User: My target is a HEAT repeat domain-containing protein from a Poribacteria bacterium, and my binder is an antibody Fv.

Target: MDPEIGSRIRELCDQNTVTRRRAVASLRHFGSTARRAVSALIDAMRDEDEQVRIGAAVALVSIDEGVAQIAMPRLMEGSGSRDAGLRTAAKAALRRLRA

Starting design: VH: EVQLVESGGGLIQPGGSLRLSCVVSGFEIDFNMMSWIRQAPGKGLEWVSVINFQGKTKYADSVKGRFTISRDSSQNTLYLQMNSLRAEDTAVYYCARGIPLGDAWGQGTLVTVSS VL: DIQMTQSPSPLSASVGDRVTITCQASQDIKTFLNWYQQKPGKAPKLLIHDAKYLQAGVPSRFSGSGSGTDFTFTISSLQPEDIATYYCQQFRRRLVTFGGGTKVEIK

Backbone model:
Amino acid sequence: MDPEIGSRIRELCDQNTVTRRRAVASLRHFGSTARRAVSALIDAMRDEDEQVRIGAAVALVSIDEGVAQIAMPRLMEGSGSRDAGLRTAAKAALRRLRA
Amino acid sequence: EVQLVESGGGLIQPGGSLRLSCVVSGFEIDFNMMSWIRQAPGKGLEWVSVINFQGKTKYADSVKGRFTISRDSSQNTLYLQMNSLRAEDTAVYYCARGIPLGDAWGQGTLVTVSS
Amino acid sequence: DIQMTQSPSPLSASVGDRVTITCQASQDIKTFLNWYQQKPGKAPKLLIHDAKYLQAGVPSRFSGSGSGTDFTFTISSLQPEDIATYYCQQFRRRLVTFGGGTKVEIK
Repeated sequence: MDPEIGSRIRELCDQNTVTRRRAVASLRHFGSTARRAVSALIDAMRDEDEQVRIGAAVALVSIDEGVAQIAMPRLMEGSGSRDAGLRTAAKAALRRLRA
Repeated sequence: EVQLVESGGGLIQPGGSLRLSCVVSGFEIDFNMMSWIRQAPGKGLEWVSVINFQGKTKYADSVKGRFTISRDSSQNTLYLQMNSLRAEDTAVYYCARGIPLGDAWGQGTLVTVSS
Repeated sequence: DIQMTQSPSPLSASVGDRVTITCQASQDIKTFLNWYQQKPGKAPKLLIHDAKYLQAGVPSRFSGSGSGTDFTFTISSLQPEDIATYYCQQFRRRLVTFGGGTKVEIK
């Protein structure tokens, strides 16, 4: 396991919301090399923070499209978000699942 | 292939202690939330304890102060230390991965607390 | 803590019947609710996550609906292999809770 990926996984449980947001964004950018983060990202989809919740779903699609069914509820939520960035990311992730 | 195998159950007298083990394969225990869930004979499912990615733990009120969840990363094993056992702790104990859970539960180990 | 009240229990039905099980949460859990099937002597199996989303490989006769505090699980046409106890489980909070279960039997 890349030590950086391990650190990001642990940060998903951090008390600080900004830390959790950053960890999700970082794991998304690692792509398929962060496959060991799948379980932690599934748990992050119930985070109270919208950016963490929807970002986790988007990250799951980037990491392993084979598990993306579990992310569908949060991707649908994200596609209706008032946050334009989350809406765009969620819709792009949904299109990848349909391709 | 994901597998979870519980062991350590048995017959014990009230007030006794017992340690359950759950050996996992197909995934790394440190990067998964792990839970113990129990089911008394003829009863429903009751969540017992969870350990998260940072090693932080939570317990059901019914076991708090008596049970301790822990893990050993080098052996990929989850533990439940049960002290001051009572008759109402009699149950099949399951280990399970994650919340929301995937379909990854052990088959359970029976703990019977009886004089 | 969030209490989950599940009904009916038990339930008897004939093969081919539509079976409906309800689950009520003591607090708003949005859609953070799962449904499990447990056959005698076996560990529970996750059927539905997030109120209405079927797990892969789960037959389409199973469905779920609801949000907030009221949830419904339906078997559209009961089959003999569906004899089991069904549990709802909230996961809105880190401390999860299960409903009391509904044992489904064939008449």

What is the site like?

Advisor: It is mostly helical, mixing hydrophobic patches around I9, I42 and P73 with charged R36, D43, R46 and R74. All structures and binding changes here are computed predictions, not measurements. Binder residues are labelled heavy or light and numbered sequentially along each chain; unlabelled residues are the target's. Each candidate is compared with its parent, the best design so far.

User: Is this candidate worth pursuing: heavy P to F at position 100, with light D to A at 50, R to L at 92 and R to K at 94?

Advisor: No, predicted binding is far worse. No reliable pose emerges to explain it, though removing the side chains that pair with R74 and E48 may contribute.

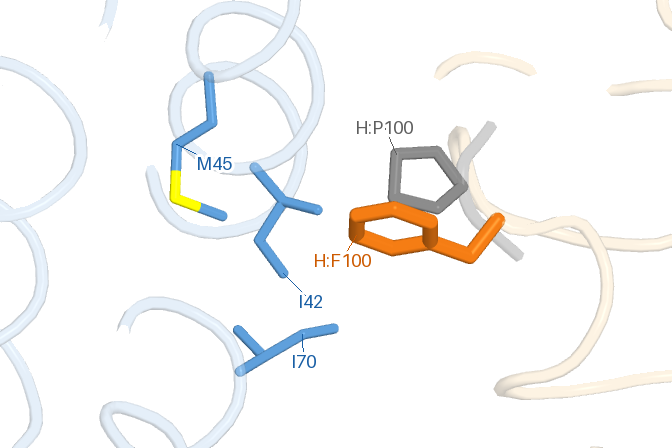
Heavy P to F at position 100, with the old side chain gray, the new orange, and target I42, M45 and I70 blue. Dashes in these pictures mark polar contacts in a single prediction; the text goes by what most predictions agree on, which may be fewer bonds.

User: Tell me how binding fares with heavy N to V at position 32, plus light H to Y at 49, F to H at 91 and R to Y at 93.

Advisor: Far worse, by prediction. The parent's light H49 rests against I70 and P73, and light R93 pairs with E48. The candidate's placement is too uncertain to reveal a cause.

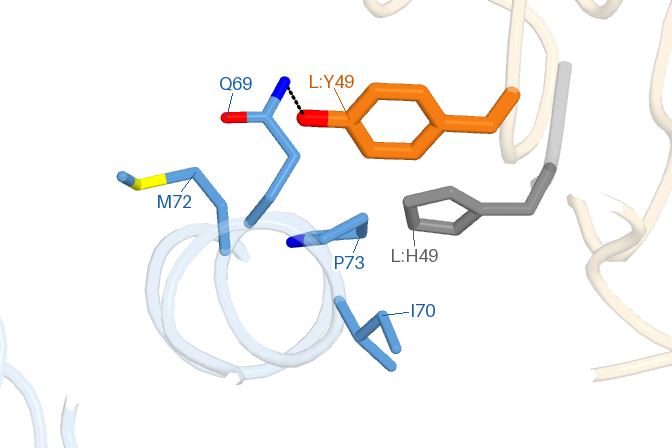
Light H to Y at position 49, beside target I70 and P73.

User: Is binding tighter or looser with heavy M to Y at position 33 and P to W at 100, plus light Y to F at 53 and R to D at 94?

Advisor: Much tighter in the model, so this becomes the parent. Light R94 pairs with D43 but sits near positive R46; light D94 instead forms a salt bridge with R46, plausibly turning repulsion into attraction. Heavy Y33 adds a hydrogen bond to R46, the larger heavy W100 reaches I70 and bonds to D43 through its backbone, and light F53 adds hydrophobic contact with M76. No substitution can take sole credit.

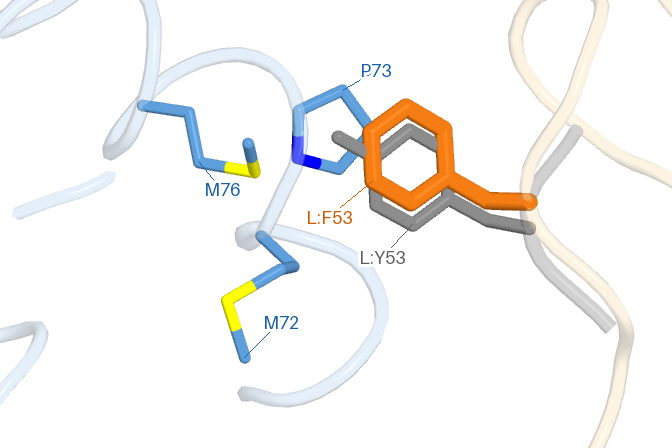
Light Y to F at position 53, beside target M72, P73 and M76.

User: Is it worth pursuing heavy E to F at position 28, F to L at 31 and F to V at 53, with light R to S at 92?

Advisor: Not for binding, which is predicted to be about unchanged, so the parent stays. Heavy F28 trades a salt bridge for packing on R36, while heavy L31 and V53 still cover I9, R10 and C13. That patch apparently accepts smaller side chains.

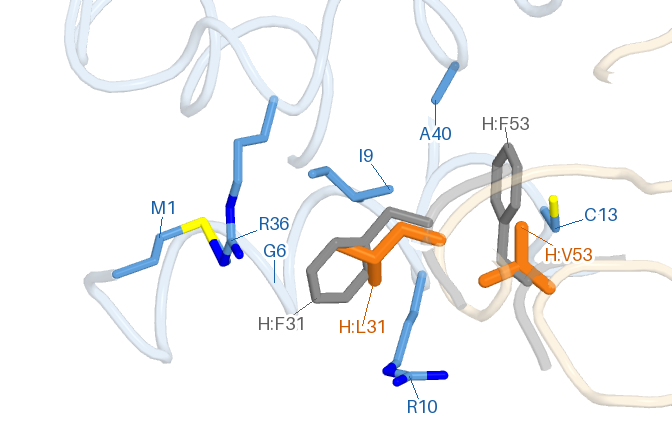
Heavy F to L at position 31 and F to V at 53, near target I9, R10 and C13.

User: Does binding get better or worse with heavy F to D at position 31, F to P at 53 and G to F at 102, plus light F to Y at 32?

Advisor: Better, as modelled, and these substitutions carry forward. Heavy D31 takes over the R36 salt bridge from heavy E28 while still touching I9. Compact heavy P53 lies against I9, R10 and C13, perhaps helping heavy Q54 make its new hydrogen bond to D14. Heavy F102 and light Y32 make little contact.

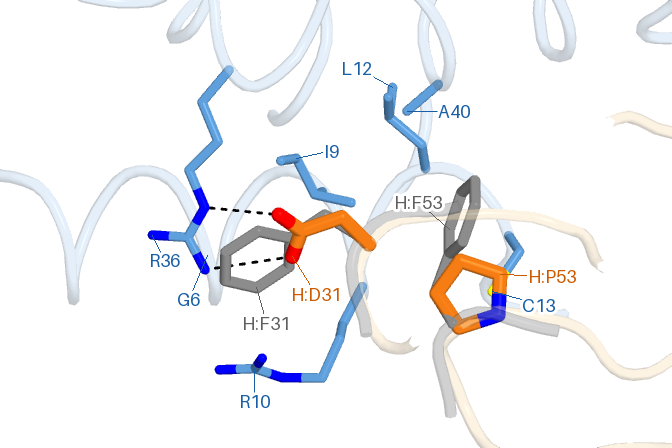
Heavy F to D at position 31 and F to P at 53, near target I9, C13 and R36.

User: Do heavy D to N at position 31 and I to H at 99, with light D to E at both 50 and 94, tighten or loosen binding?

Advisor: They loosen it in the prediction. Neutral heavy N31 loses the R36 salt bridge. Light E50 still pairs with R74, but light E94 loses R46, suggesting that length matters there as well as charge.

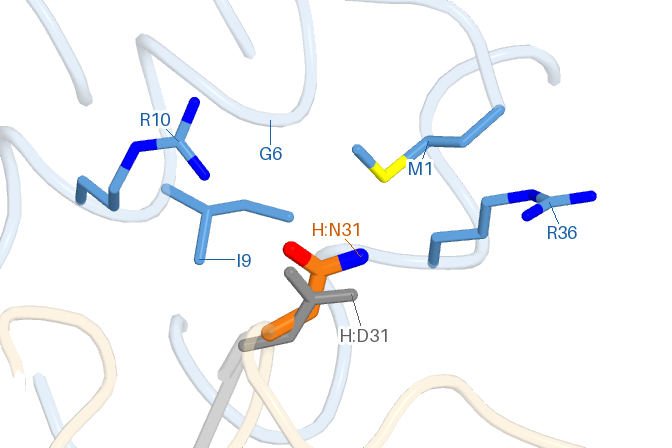
Heavy D to N at position 31, near target I9 and R36.

User: Should I pursue heavy Y to R at position 33, G to P at 98 and D to E at 103, with light Q to Y at 55?

Advisor: No, expect weaker binding. Heavy R33 pairs with D43 but gives up C13 and brings positive charge near R46. That may outweigh new packing by heavy P98 on D43 and light Y55 on I70.

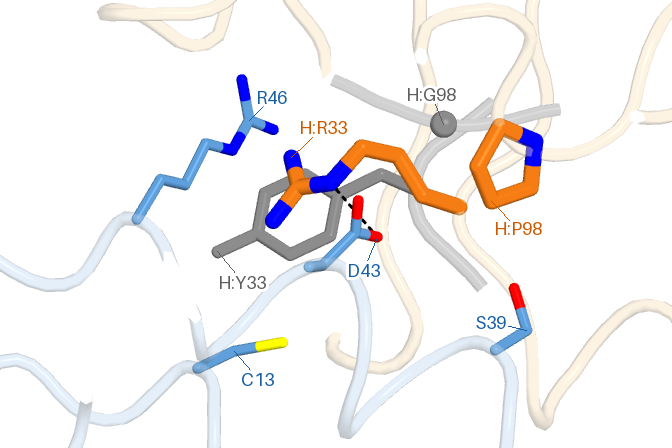
Heavy Y to R at position 33 and G to P at 98, near target D43 and R46.

User: Tell me the effect of heavy K to S at position 56, R to H at 97 and W to V at 100, with light V to A at 96.

Advisor: Computed binding is far worse. The parent's heavy W100 spans I42, D43, M45 and R46 and hydrogen-bonds to the target backbone. Valine loses M45 and those bonds, probably because it is small and lacks the indole NH.

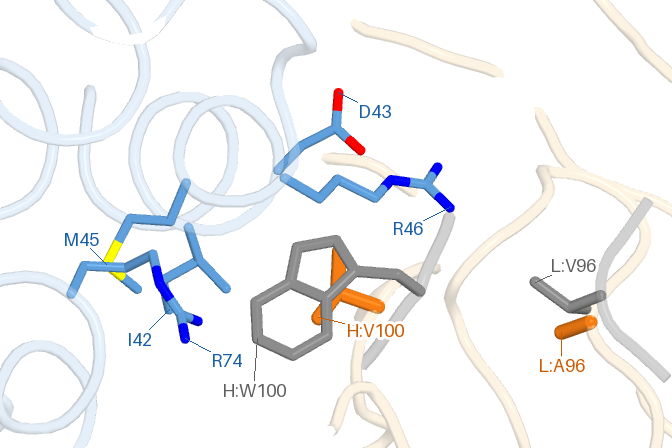
Heavy W to V at position 100 and light V to A at 96, near target I42, M45 and R46.

User: Is binding stronger or weaker with heavy P to E at position 53, K to S at 56 and G to R at 98, plus light R to W at 93?

Advisor: Much weaker in the model, and the pose shifts. Heavy E53 keeps I9 but loses R10 and C13, while heavy R98 reaches S39 and I42. Added charge and bulk may displace the binder.

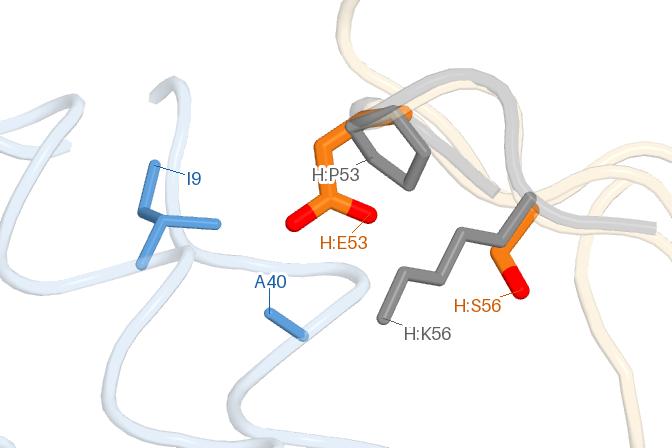
Heavy P to E at position 53 and K to S at 56, with target I9 and A40 and the parent overlaid on the new pose.

User: Are heavy D to W at position 31, N to Q at 32 and N to V at 52, with light D to E at 94, worth pursuing?

Advisor: No, predicted binding drops sharply. The pose moves, the salt bridges to R36 and R46 disappear, and heavy positions 33, 52 and 53 leave C13. Those aspartates may help hold the binder in place.

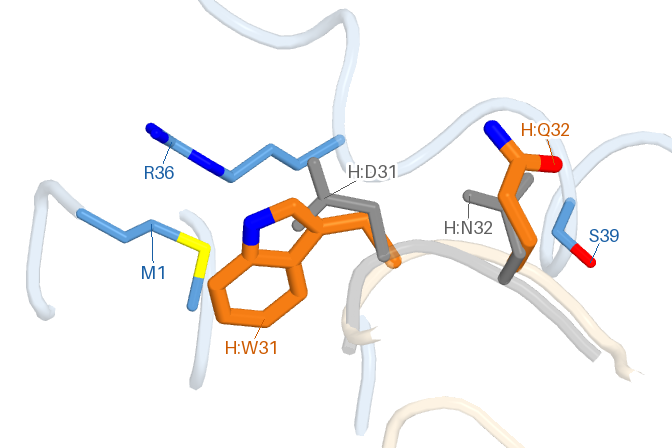
Heavy D to W at position 31 and N to Q at 32, with target R36 and S39 and the parent overlaid on the new pose.

User: Better or worse: heavy Y to R at position 33 and G to Q at 98, with light D to E at 50 and R to Y at 93?

Advisor: Far worse, as computed. Heavy R33 again approaches R46, suggesting repulsion, and light Y93 lacks the parent's backbone hydrogen bond to R46. Light E50 retains R74.

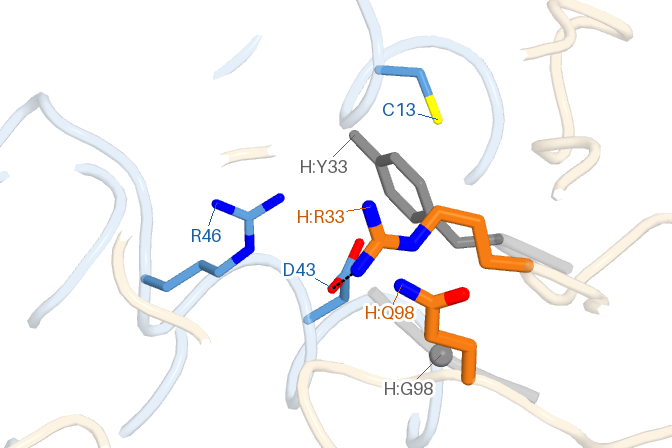
Heavy Y to R at position 33 and G to Q at 98, near target D43 and R46.

User: Does binding tighten or loosen with heavy D to L at position 31 and W to F at 100, plus light D to N at 50 and V to D at 96?

Advisor: It is predicted to loosen greatly. Heavy L31 cannot pair with R36, and light N50 reduces the R74 salt bridge to a hydrogen bond. Heavy F100 loses I42, M45 and the backbone bonds, so an aromatic ring alone seems insufficient.

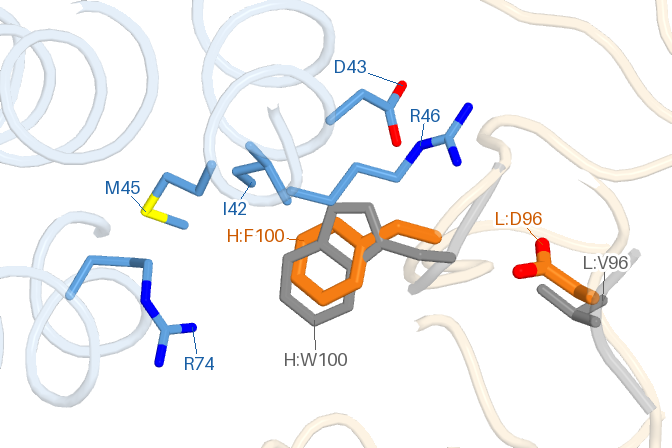
Heavy W to F at position 100 and light V to D at 96, near target I42, M45 and R46.

User: Is there promise in heavy R to E at position 97, I to L at 99 and L to Y at 101, with light F to I at 53?

Advisor: No, modelled binding is far worse. In the parent, heavy L101 touches I42 and I70, and light F53 covers M72, P73 and M76. That packing may suffer, but there is no dependable pose to check.

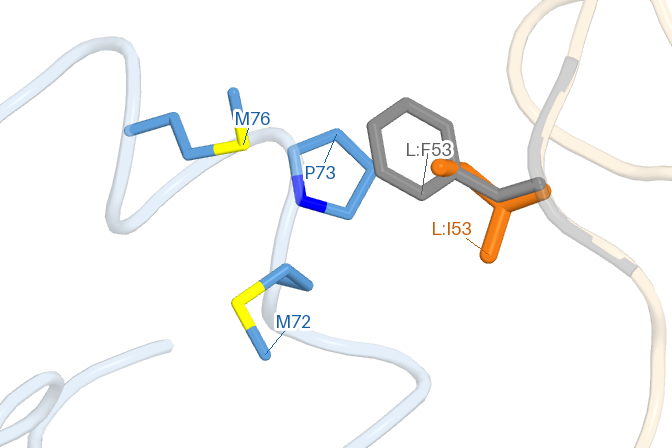
Light F to I at position 53, overlaid on the parent's pose beside target M72, P73 and M76.

User: Tell me whether heavy N to G at position 32, R to P at 97, G to S at 98 and I to R at 99 help or hurt.

Advisor: Neither; predicted binding is about equal, and the parent stays. Contact with S39 fades and heavy R99 sits near R46, but new hydrogen bonds from heavy S98 and R99 to D43 may compensate.

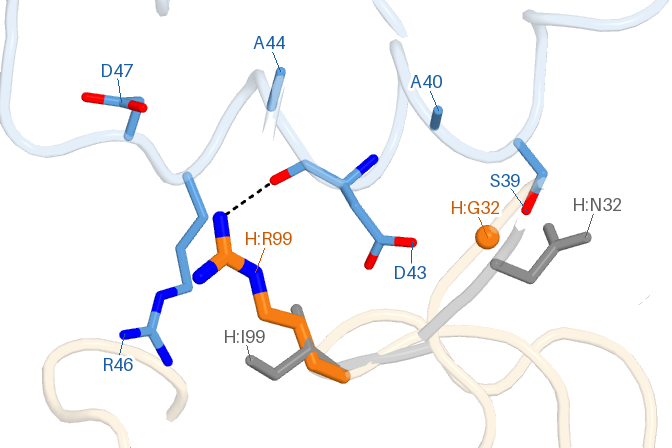
Heavy I to R at position 99 and N to G at 32, near target S39, D43 and R46.

User: Is binding tighter or looser with heavy D to N at position 31, P to S at 53, R to N at 97 and L to Y at 101?

Advisor: Much looser, by prediction. The charge facing R36 goes, and the substitution at heavy 101 again accompanies an unresolved pose. Tyrosine may fit poorly against I42 and I70, though its effect is never isolated.

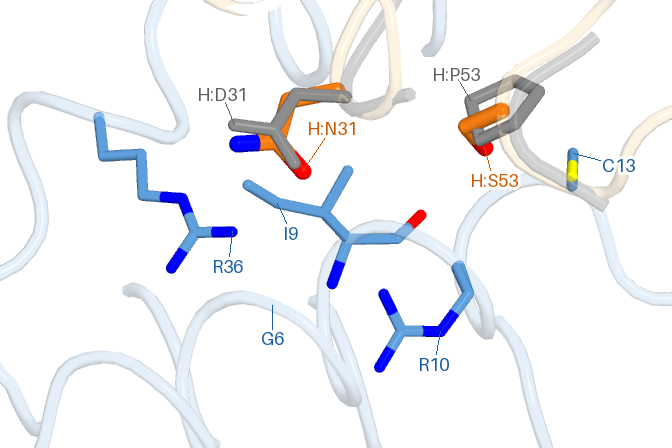
Heavy D to N at position 31 and P to S at 53, overlaid on the parent's pose near target I9, C13 and R36.

User: Which design is best overall, and what does this target want?

Advisor: The current parent, predicted to bind far better than the start. It carries heavy D31, Y33, P53, W100 and F102, with light Y32, F53 and D94.

Final design: VH: EVQLVESGGGLIQPGGSLRLSCVVSGFEIDDNYMSWIRQAPGKGLEWVSVINPQGKTKYADSVKGRFTISRDSSQNTLYLQMNSLRAEDTAVYYCARGIWLFDAWGQGTLVTVSS VL: DIQMTQSPSPLSASVGDRVTITCQASQDIKTYLNWYQQKPGKAPKLLIHDAKFLQAGVPSRFSGSGSGTDFTFTISSLQPEDIATYYCQQFRRDLVTFGGGTKVEIK

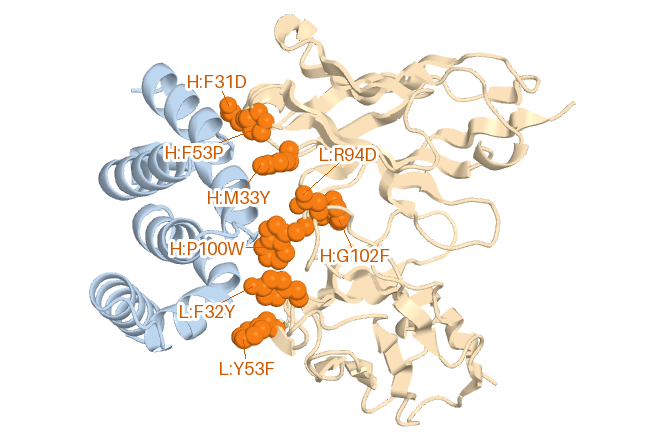
The final complex, with the target pale blue, the binder pale orange and side chains changed from the start as orange spheres.

The predictions favor acidic side chains facing the target's arginines: heavy D31 for R36, light D50 for R74 and the short light D94 for R46. Centrally, they favor heavy W100, which combines broad packing with hydrogen bonds to the target backbone, and heavy Y33 against C13 and D43. Nonpolar side chains cover the flanks: heavy P53 on I9 and C13, heavy L101 on I42 and I70, and light F53 on M72, P73 and M76.

They disfavor candidates with arginine at heavy 33, smaller replacements for heavy W100, tyrosine at heavy 101 or glutamate at light 94. Because the substitutions come in groups, each preference remains an inference.